The target was actin-depolymerizing factor 10-like, from Pentapetalae.

Target sequence: MANSSSGMYVNDDCKLKFLELKAKRNYRFIVYKIDEQTQQVIVDKLGGPQETYEDFTNSLPEHECRYAVFDYDFTTDENCQKSKIFFFAWSPDGSRVRSKMLYASSKDKFKRQLDGIQAELQATDPSEMTLDIIKARAL

Starting minibinder sequence: QRPLTEEERERLKVIKAELFAILYKIFLQLEDVEAAEPKTEESDRRLRNLERRFKRIFKIYLKVDKRINQ

Here is the predicted structure of the unmutated complex.
């Protein structure tokens, strides 16, 4: 079957799990991957509500691209408890060129499917997504 | 780092698009080299050189994208 290469599809589960994260707070994070065979974004991993930011960053593969969302809880300078949903684009140096292109070109379309993203980080290694960095972006 | 003006943001979006076009051309060259037969030391060296150039420009693309999305 000859398929058009006009676009990346988003598996329905991606949006469903994101809505669960927002409404029920039953996931701390969701890791997404592009399935090149089906040309769609799919859920790769779900992080439970007790998992930490370190658990999240350790879940990202060293040599493969991913998207992710993380529900970040923090306290403002005024001592108010808040949360923000961060979107991550993970493009490590060791990932394939085709993967880097595919994730870069698909990012905005995919992110628009996830209503309620409040911040975005692009990272090529863990030093670009430390807790200090995400806190600074949240405040 | 100060917030971007709308004019600065629009200029960065143009730069991002130009960088992406360069990346796409390099990607197409990579695809051609990977598909070509026979596989030689010269084709392997060309592949590595294209990958190196791609990675260098890709980091610039990502820096521009980060600035737009701040």
């Amino acid at each position: 079957m000859a398929n058009s290469s006009s676009g990346m599809y988003v598996n329905d589960d991606c949006k469903l799990k994101f809505l669960e994260l927002k409404a029920k707070r039953n996931y701390r994070f969701i890791v997404y991957k592009i399935d090149e065979q089906t040309q769609q974004v799919i859920v790769d991993k779900l992080g439970g509500p007790q998992e930490t930011y370190e658990d999240f960053t350790n879940s990202l593969p060293e040599h493969e691209c991913r998207y992710a969302v993380f529900d970040y809880d923090f306290t403002t300078d005024e001592n108010c408890q808040k949360s923000k949903i961060f979107f991550f684009a993970w493009s490590p140096d060791g990932s394939r060129v085709r993967s880097k292109m595919l994730y870069a070109s698909s990012k905005d379309k995919f992110k628009r499917q996830l209503d309620g993203i409040q911040a975005e980080l692009q990272a090529t290694d863990p030093s670009e997504m430390t807790l200090d960095i995400i806190k600074a972006r949240a405040l | 780092q100060r917030p971007l003006t709308e004019e600065e943001r629009e200029r960065l979006k143009v730069i991002k698009a130009e960088l992406f076009a360069i990346l796409y051309k390099i990607f197409l060259q990579l695809e051609d080299v990977e598909a070509a037969e026979p596989k030689t030391e010269e084709s392997d060296r060309r592949l590595r050189n294209l990958e190196r150039r791609f990675k260098r420009i890709f980091k610039i693309y990502l820096k521009v994208d980060k600035r737009i999305n701040q």

All structures and binding outcomes described here were computed predictions, not measurements.

The first variant combined L to A at position 30, in the binder's first helix, with F to E at position 58, in its second. Predicted binding was much weaker. Alanine lost the leucine's contact with target V97. F58 had rested against target S91, K100 and A104, whereas glutamate hydrogen-bonded to S91 and paired with K100, but left A104 and lay near the acidic D93. The new polar bonds probably could not repay the lost nonpolar contact, although neither substitution could be blamed alone. The starting design remained the parent sequence.

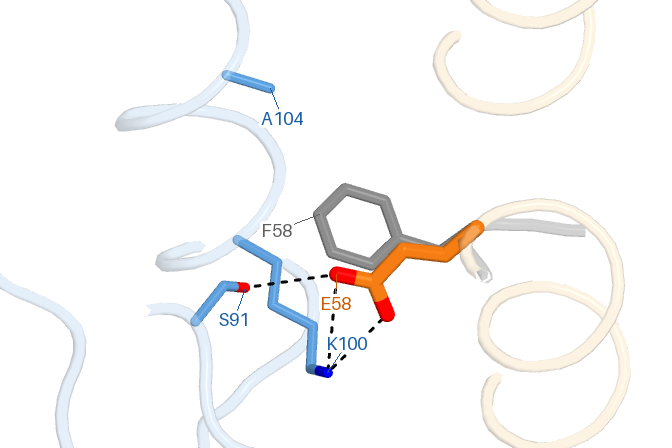
F to E at position 58 beside target S91, K100 and A104, with the old side chain gray, the new one orange and target residues blue. Dashes in these pictures mark polar contacts in a single prediction; some don't hold up in repeat predictions, and the text doesn't count them.

The next variant changed Y to Q at position 24 and E to R at position 31, both in the first helix. The pair was predicted to be tolerated. Glutamine lay against target M101 as tyrosine had, suggesting that this contact did not require a ring. Arginine gave up the glutamate's salt bridge to target R98 and found no lasting partner. Neither substitution was kept.

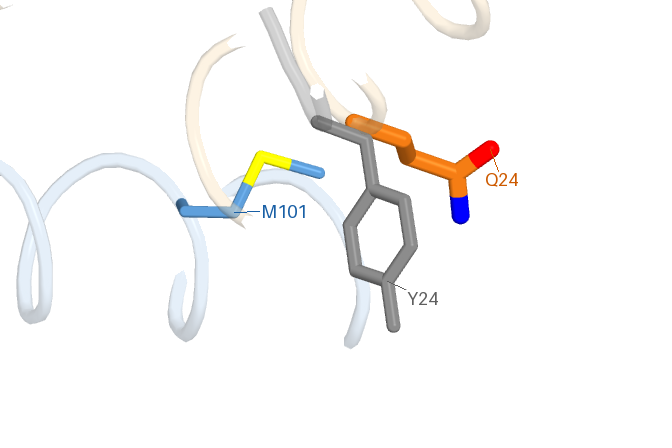
Y to Q at position 24, next to target M101.

Changing E to Q at position 31 on its own left predicted binding about the same. The neutral amide only grazed target R98, so the salt bridge it replaced appeared to contribute little. The parent sequence retained E31.

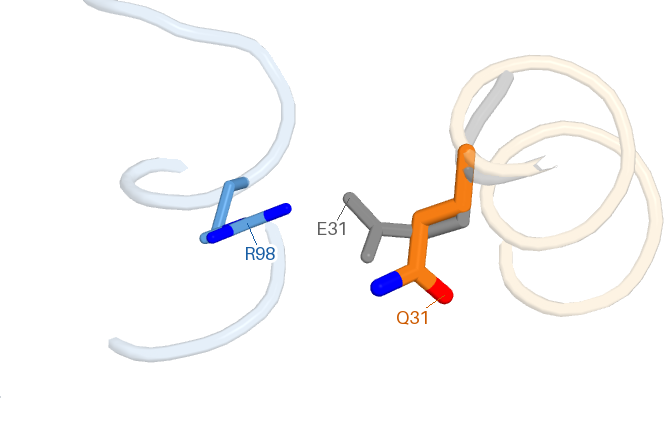
E to Q at position 31, with target R98.

With F to H at position 54, in the second helix, the modelled interaction got stronger. Phenylalanine had touched V97, K100 and M101 on a target helix, and histidine kept V97 and M101. A smaller, more polar ring may have suited a site bordered by a lysine, though the contacts did not explain the gain. H54 entered the parent sequence.

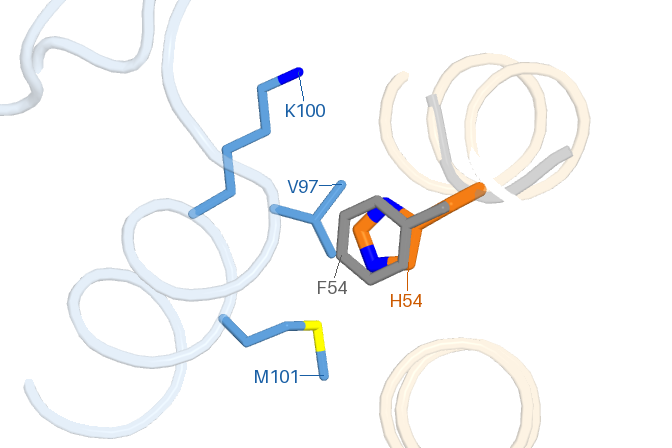
F to H at position 54, among target V97, K100 and M101.

Further along that helix, D to Y at position 65 was expected neither to help nor to hurt. Aspartate had formed a salt bridge with target K107 and a hydrogen bond with Q122, while sitting near the like charge of E120. Tyrosine simply leaned on K107, and the bridge from binder K16 to target D108 disappeared. New packing and relief from repulsion may have balanced the lost bonds. D65 stayed.

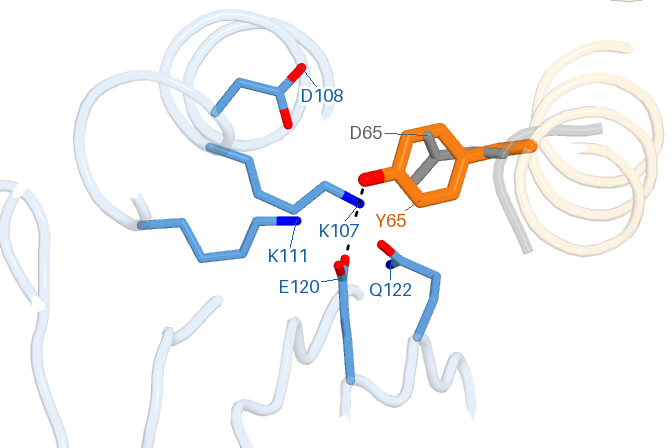
D to Y at position 65, with target K107, D108, K111, E120 and Q122.

A variant with K to R at position 59, also in the second helix, was about as likely to bind as the parent sequence, by the model. Either side chain formed a salt bridge with D93 in a target loop, consistent with their shared positive charge. The substitution was not carried forward.

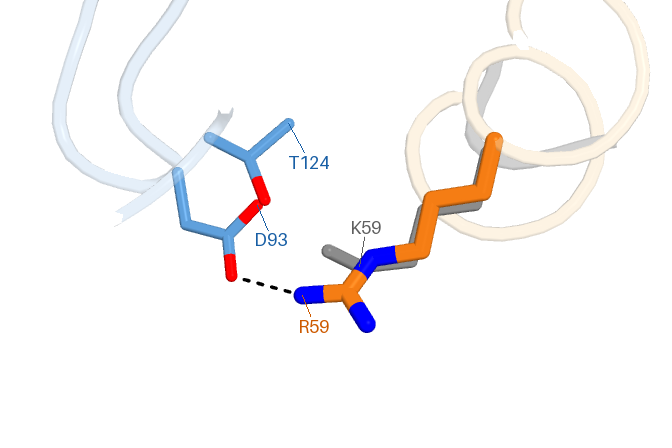
K to R at position 59, near target D93 and T124.

L to F at position 23, in the first helix, was then paired with D to E at position 65. Together they were predicted to be severely damaging. Phenylalanine still met target M101. Glutamate kept the bridge to target K107, but lost the hydrogen bond to Q122 and lay near D108 as well as E120. Binder K16 and E31 lost their salt bridges, and binder H54 parted from target M101. Crowding, added repulsion or both could have been responsible, and the pair was dropped.

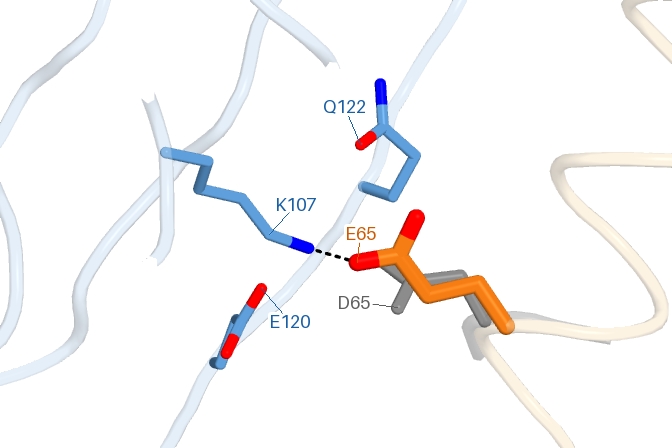
D to E at position 65, with target K107, E120 and Q122.

Substituting F to K at position 20, in the first helix, made the modelled interaction far weaker. The ring had covered target M101 and S105, while lysine left both and merely brushed target N3. A flexible, charged side chain was apparently a poor replacement for a broad nonpolar face against methionine. F20 was retained.

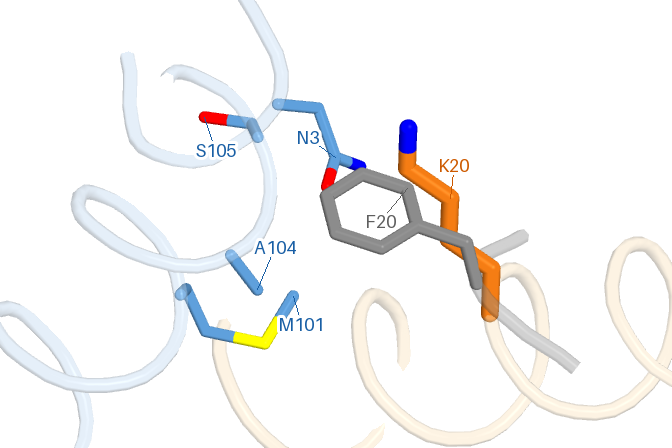
F to K at position 20, with target N3, M101, A104 and S105.

One turn away, L to A at position 23 was predicted to be advantageous. Despite its size, alanine still reached target M101, and binder F58 exchanged its contact with target S91 for one with M101. Less bulk at position 23 may have let the two helices settle around the methionine, a reading consistent with the earlier variant bearing phenylalanine there. A23 joined H54 in the parent sequence.

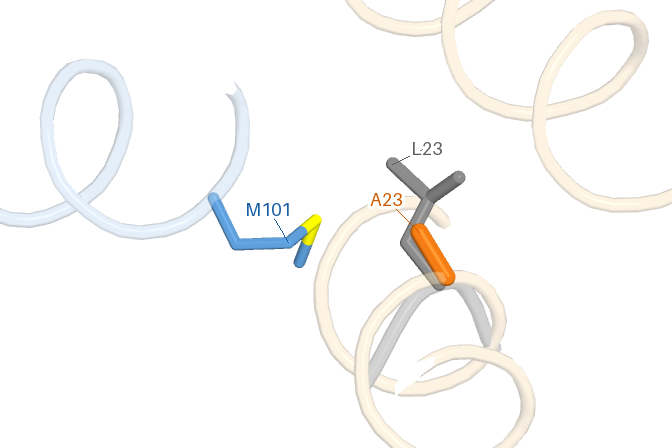
L to A at position 23, beside target M101.

The following variant carried L to V at position 30 and K to Q at position 66, late in the second helix. Predicted binding was stronger. Valine preserved the contact with target V97. Lysine had scarcely reached Q122 on a target strand, whereas glutamine lay against it and hydrogen-bonded to its backbone. Binder E34 also gained a salt bridge to target R96, and binder H54 and K55 met target K100 and D93, respectively. The backbone bond was a plausible contributor, but the substitutions were not tested separately. Both were carried forward.

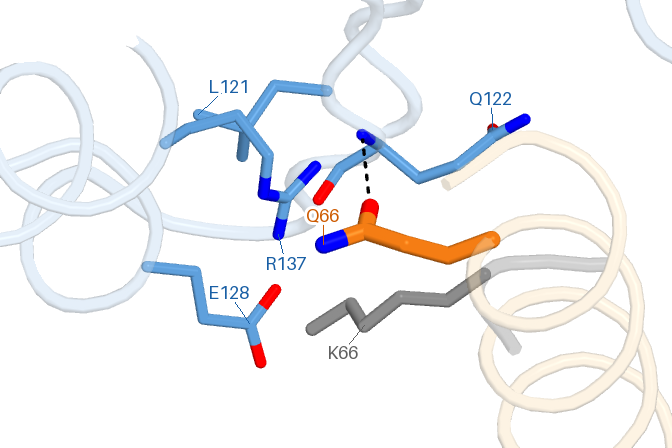
K to Q at position 66, with target L121, Q122, E128 and R137.

E to W at position 31, together with H to I at position 54, was expected to hurt greatly. Tryptophan lost the bridge to target R98 and made no stable contact. Isoleucine held only target V97, where histidine had also spanned K100 and M101. Binder F27 lost target M101, and the recently gained contacts of E34 and K55 vanished. Since position 31 had tolerated other changes, thinner packing around M101 seemed the likelier cause, though either substitution could have produced it. Neither was adopted.

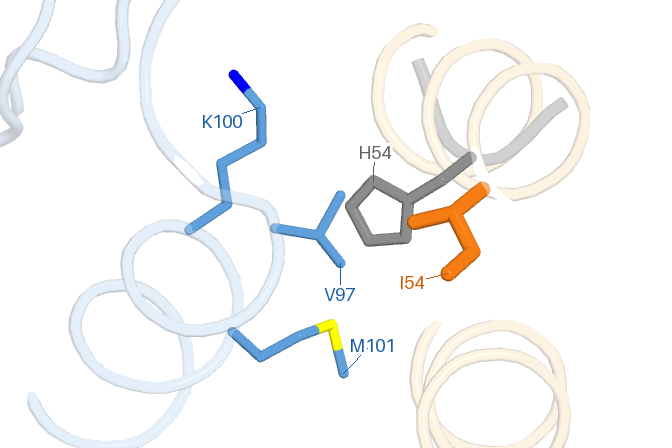
H to I at position 54, among target V97, K100 and M101.

In the first helix, F to Y at position 27 left the modelled interaction essentially unchanged. Both rings lay across target V97, R98 and M101, so the added hydroxyl seemed to be accommodated without offering anything. The parent sequence kept F27.

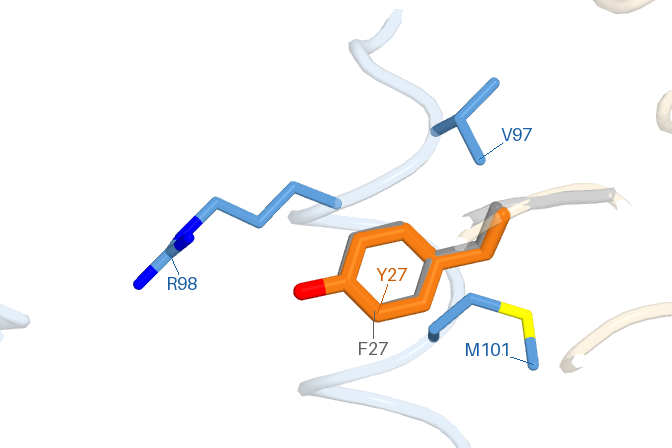
F to Y at position 27, against target V97, R98 and M101.

Another variant combined F to D at position 58 with L to T at position 62, both in the second helix. It was far less likely to bind, by the model. F58 had contacted target K100, M101 and A104, while L62 had only skimmed Q122 and T124. The variant could not be placed reliably on the target, so its contacts were unknown. Trading the ring for an acid was the more probable cause, echoing the first variant, but again that change was not isolated. The parent sequence stood.

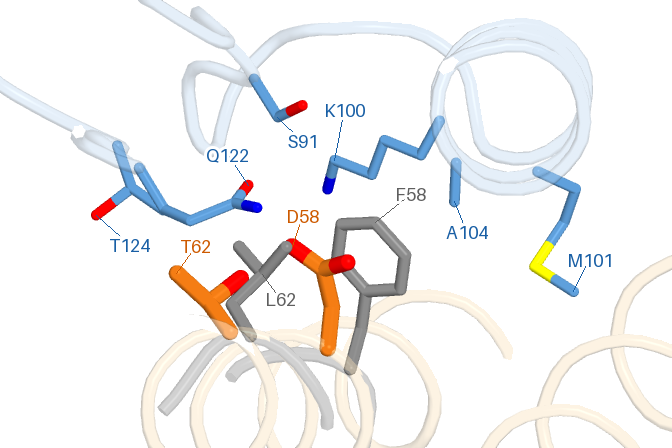
F to D at position 58 and L to T at position 62, overlaid on the parent sequence's pose, with target S91, K100, M101, A104, Q122 and T124.

D to E at position 32, in the first helix, and K to G at position 55, in the second, were jointly predicted to be tolerated. Neither acid at position 32 engaged the target steadily, and glycine removed the lysine's contact with target D93, which therefore seemed dispensable. The substitutions were not retained.

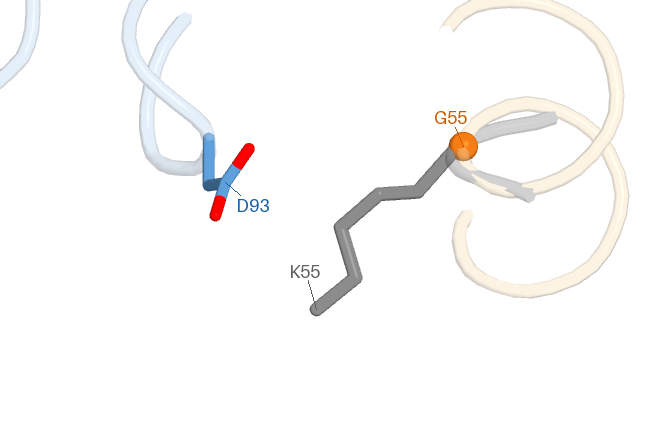
K to G at position 55, near target D93.

With V to D at position 30, predicted binding hardly changed. Valine had sat against target V97, which aspartate only just reached. Tolerance of a charge suggested that this position lay at the rim of the interface, where a carboxylate could remain hydrated. V30 stayed in place.

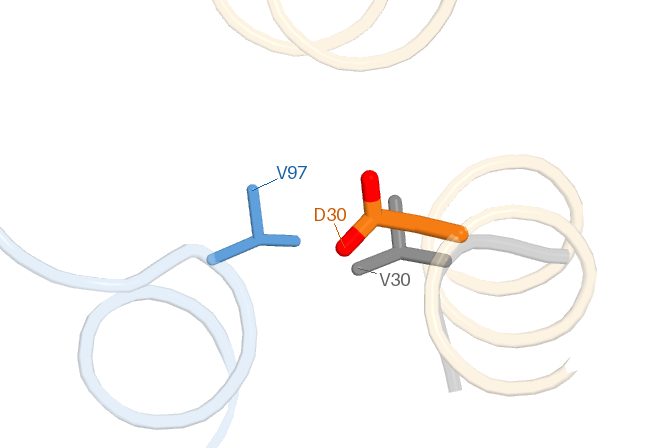
V to D at position 30, beside target V97.

F to P at position 20 was predicted to be highly damaging. Proline made no sustained contact where the ring had met target M101 and S105. Binder K16, F58 and Y61 also lost their respective contacts with target D108, M101 and A104. Proline lacks a backbone amide hydrogen and may have distorted the helix, but the lysine variant suggested that losing the ring could be costly in itself. The substitution was discarded.

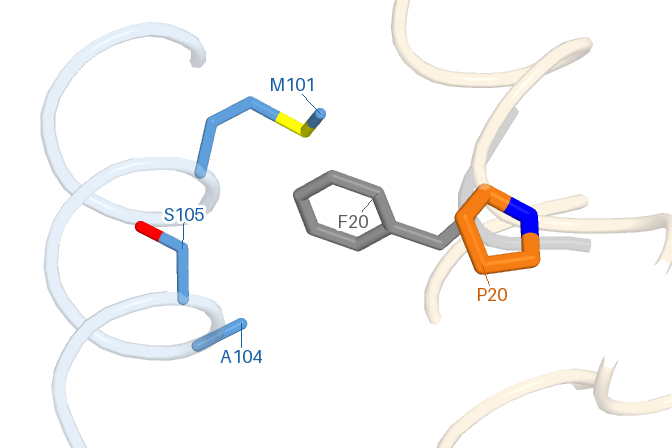
F to P at position 20, with target M101, A104 and S105.

The best design overall carried L to A at position 23, L to V at position 30, F to H at position 54 and K to Q at position 66. Its predicted binding was far stronger than that of the starting design, and its interface was modelled with confidence.

Final sequence: QRPLTEEERERLKVIKAELFAIAYKIFLQVEDVEAAEPKTEESDRRLRNLERRHKRIFKIYLKVDQRINQ

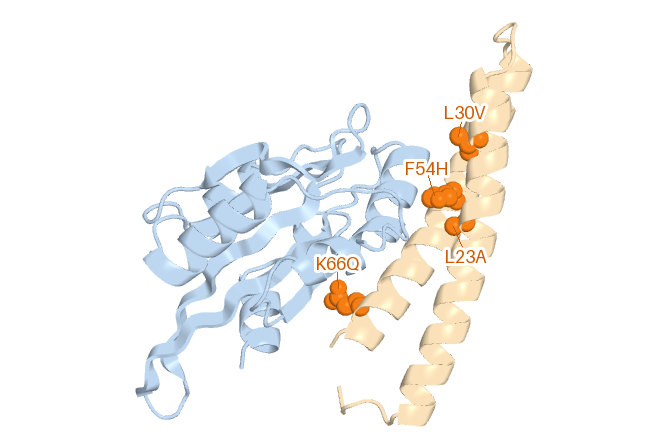
The whole final complex, with the target pale blue, the binder pale orange and side chains that differ from the start as orange spheres.

Taken together, the predictions favored a binder that enclosed target M101 and its helical neighbors V97, K100, A104 and S105 with rings. The clearest case was phenylalanine at binder position 20. Phenylalanine at 58 was supported only by paired substitutions, and either phenylalanine or tyrosine served at 27. Smaller residues were preferred at two sites, alanine over leucine at 23 and histidine over phenylalanine at 54. Beyond this core, the predictions favored glutamine at 66, bonded to the backbone of target Q122, in combination with valine at 30.

Binder K16, E31, E34, K59 and D65 matched the target's surrounding charges, although the bridges at 31 and 65 could be given up with little predicted effect, and positions 24, 30, 32 and 55 also accepted change. The predictions argued against lysine or proline at 20 and, less certainly because the substitutions came in pairs, against an acid at 58, added bulk at 23 alongside glutamate at 65, and isoleucine at 54 alongside tryptophan at 31.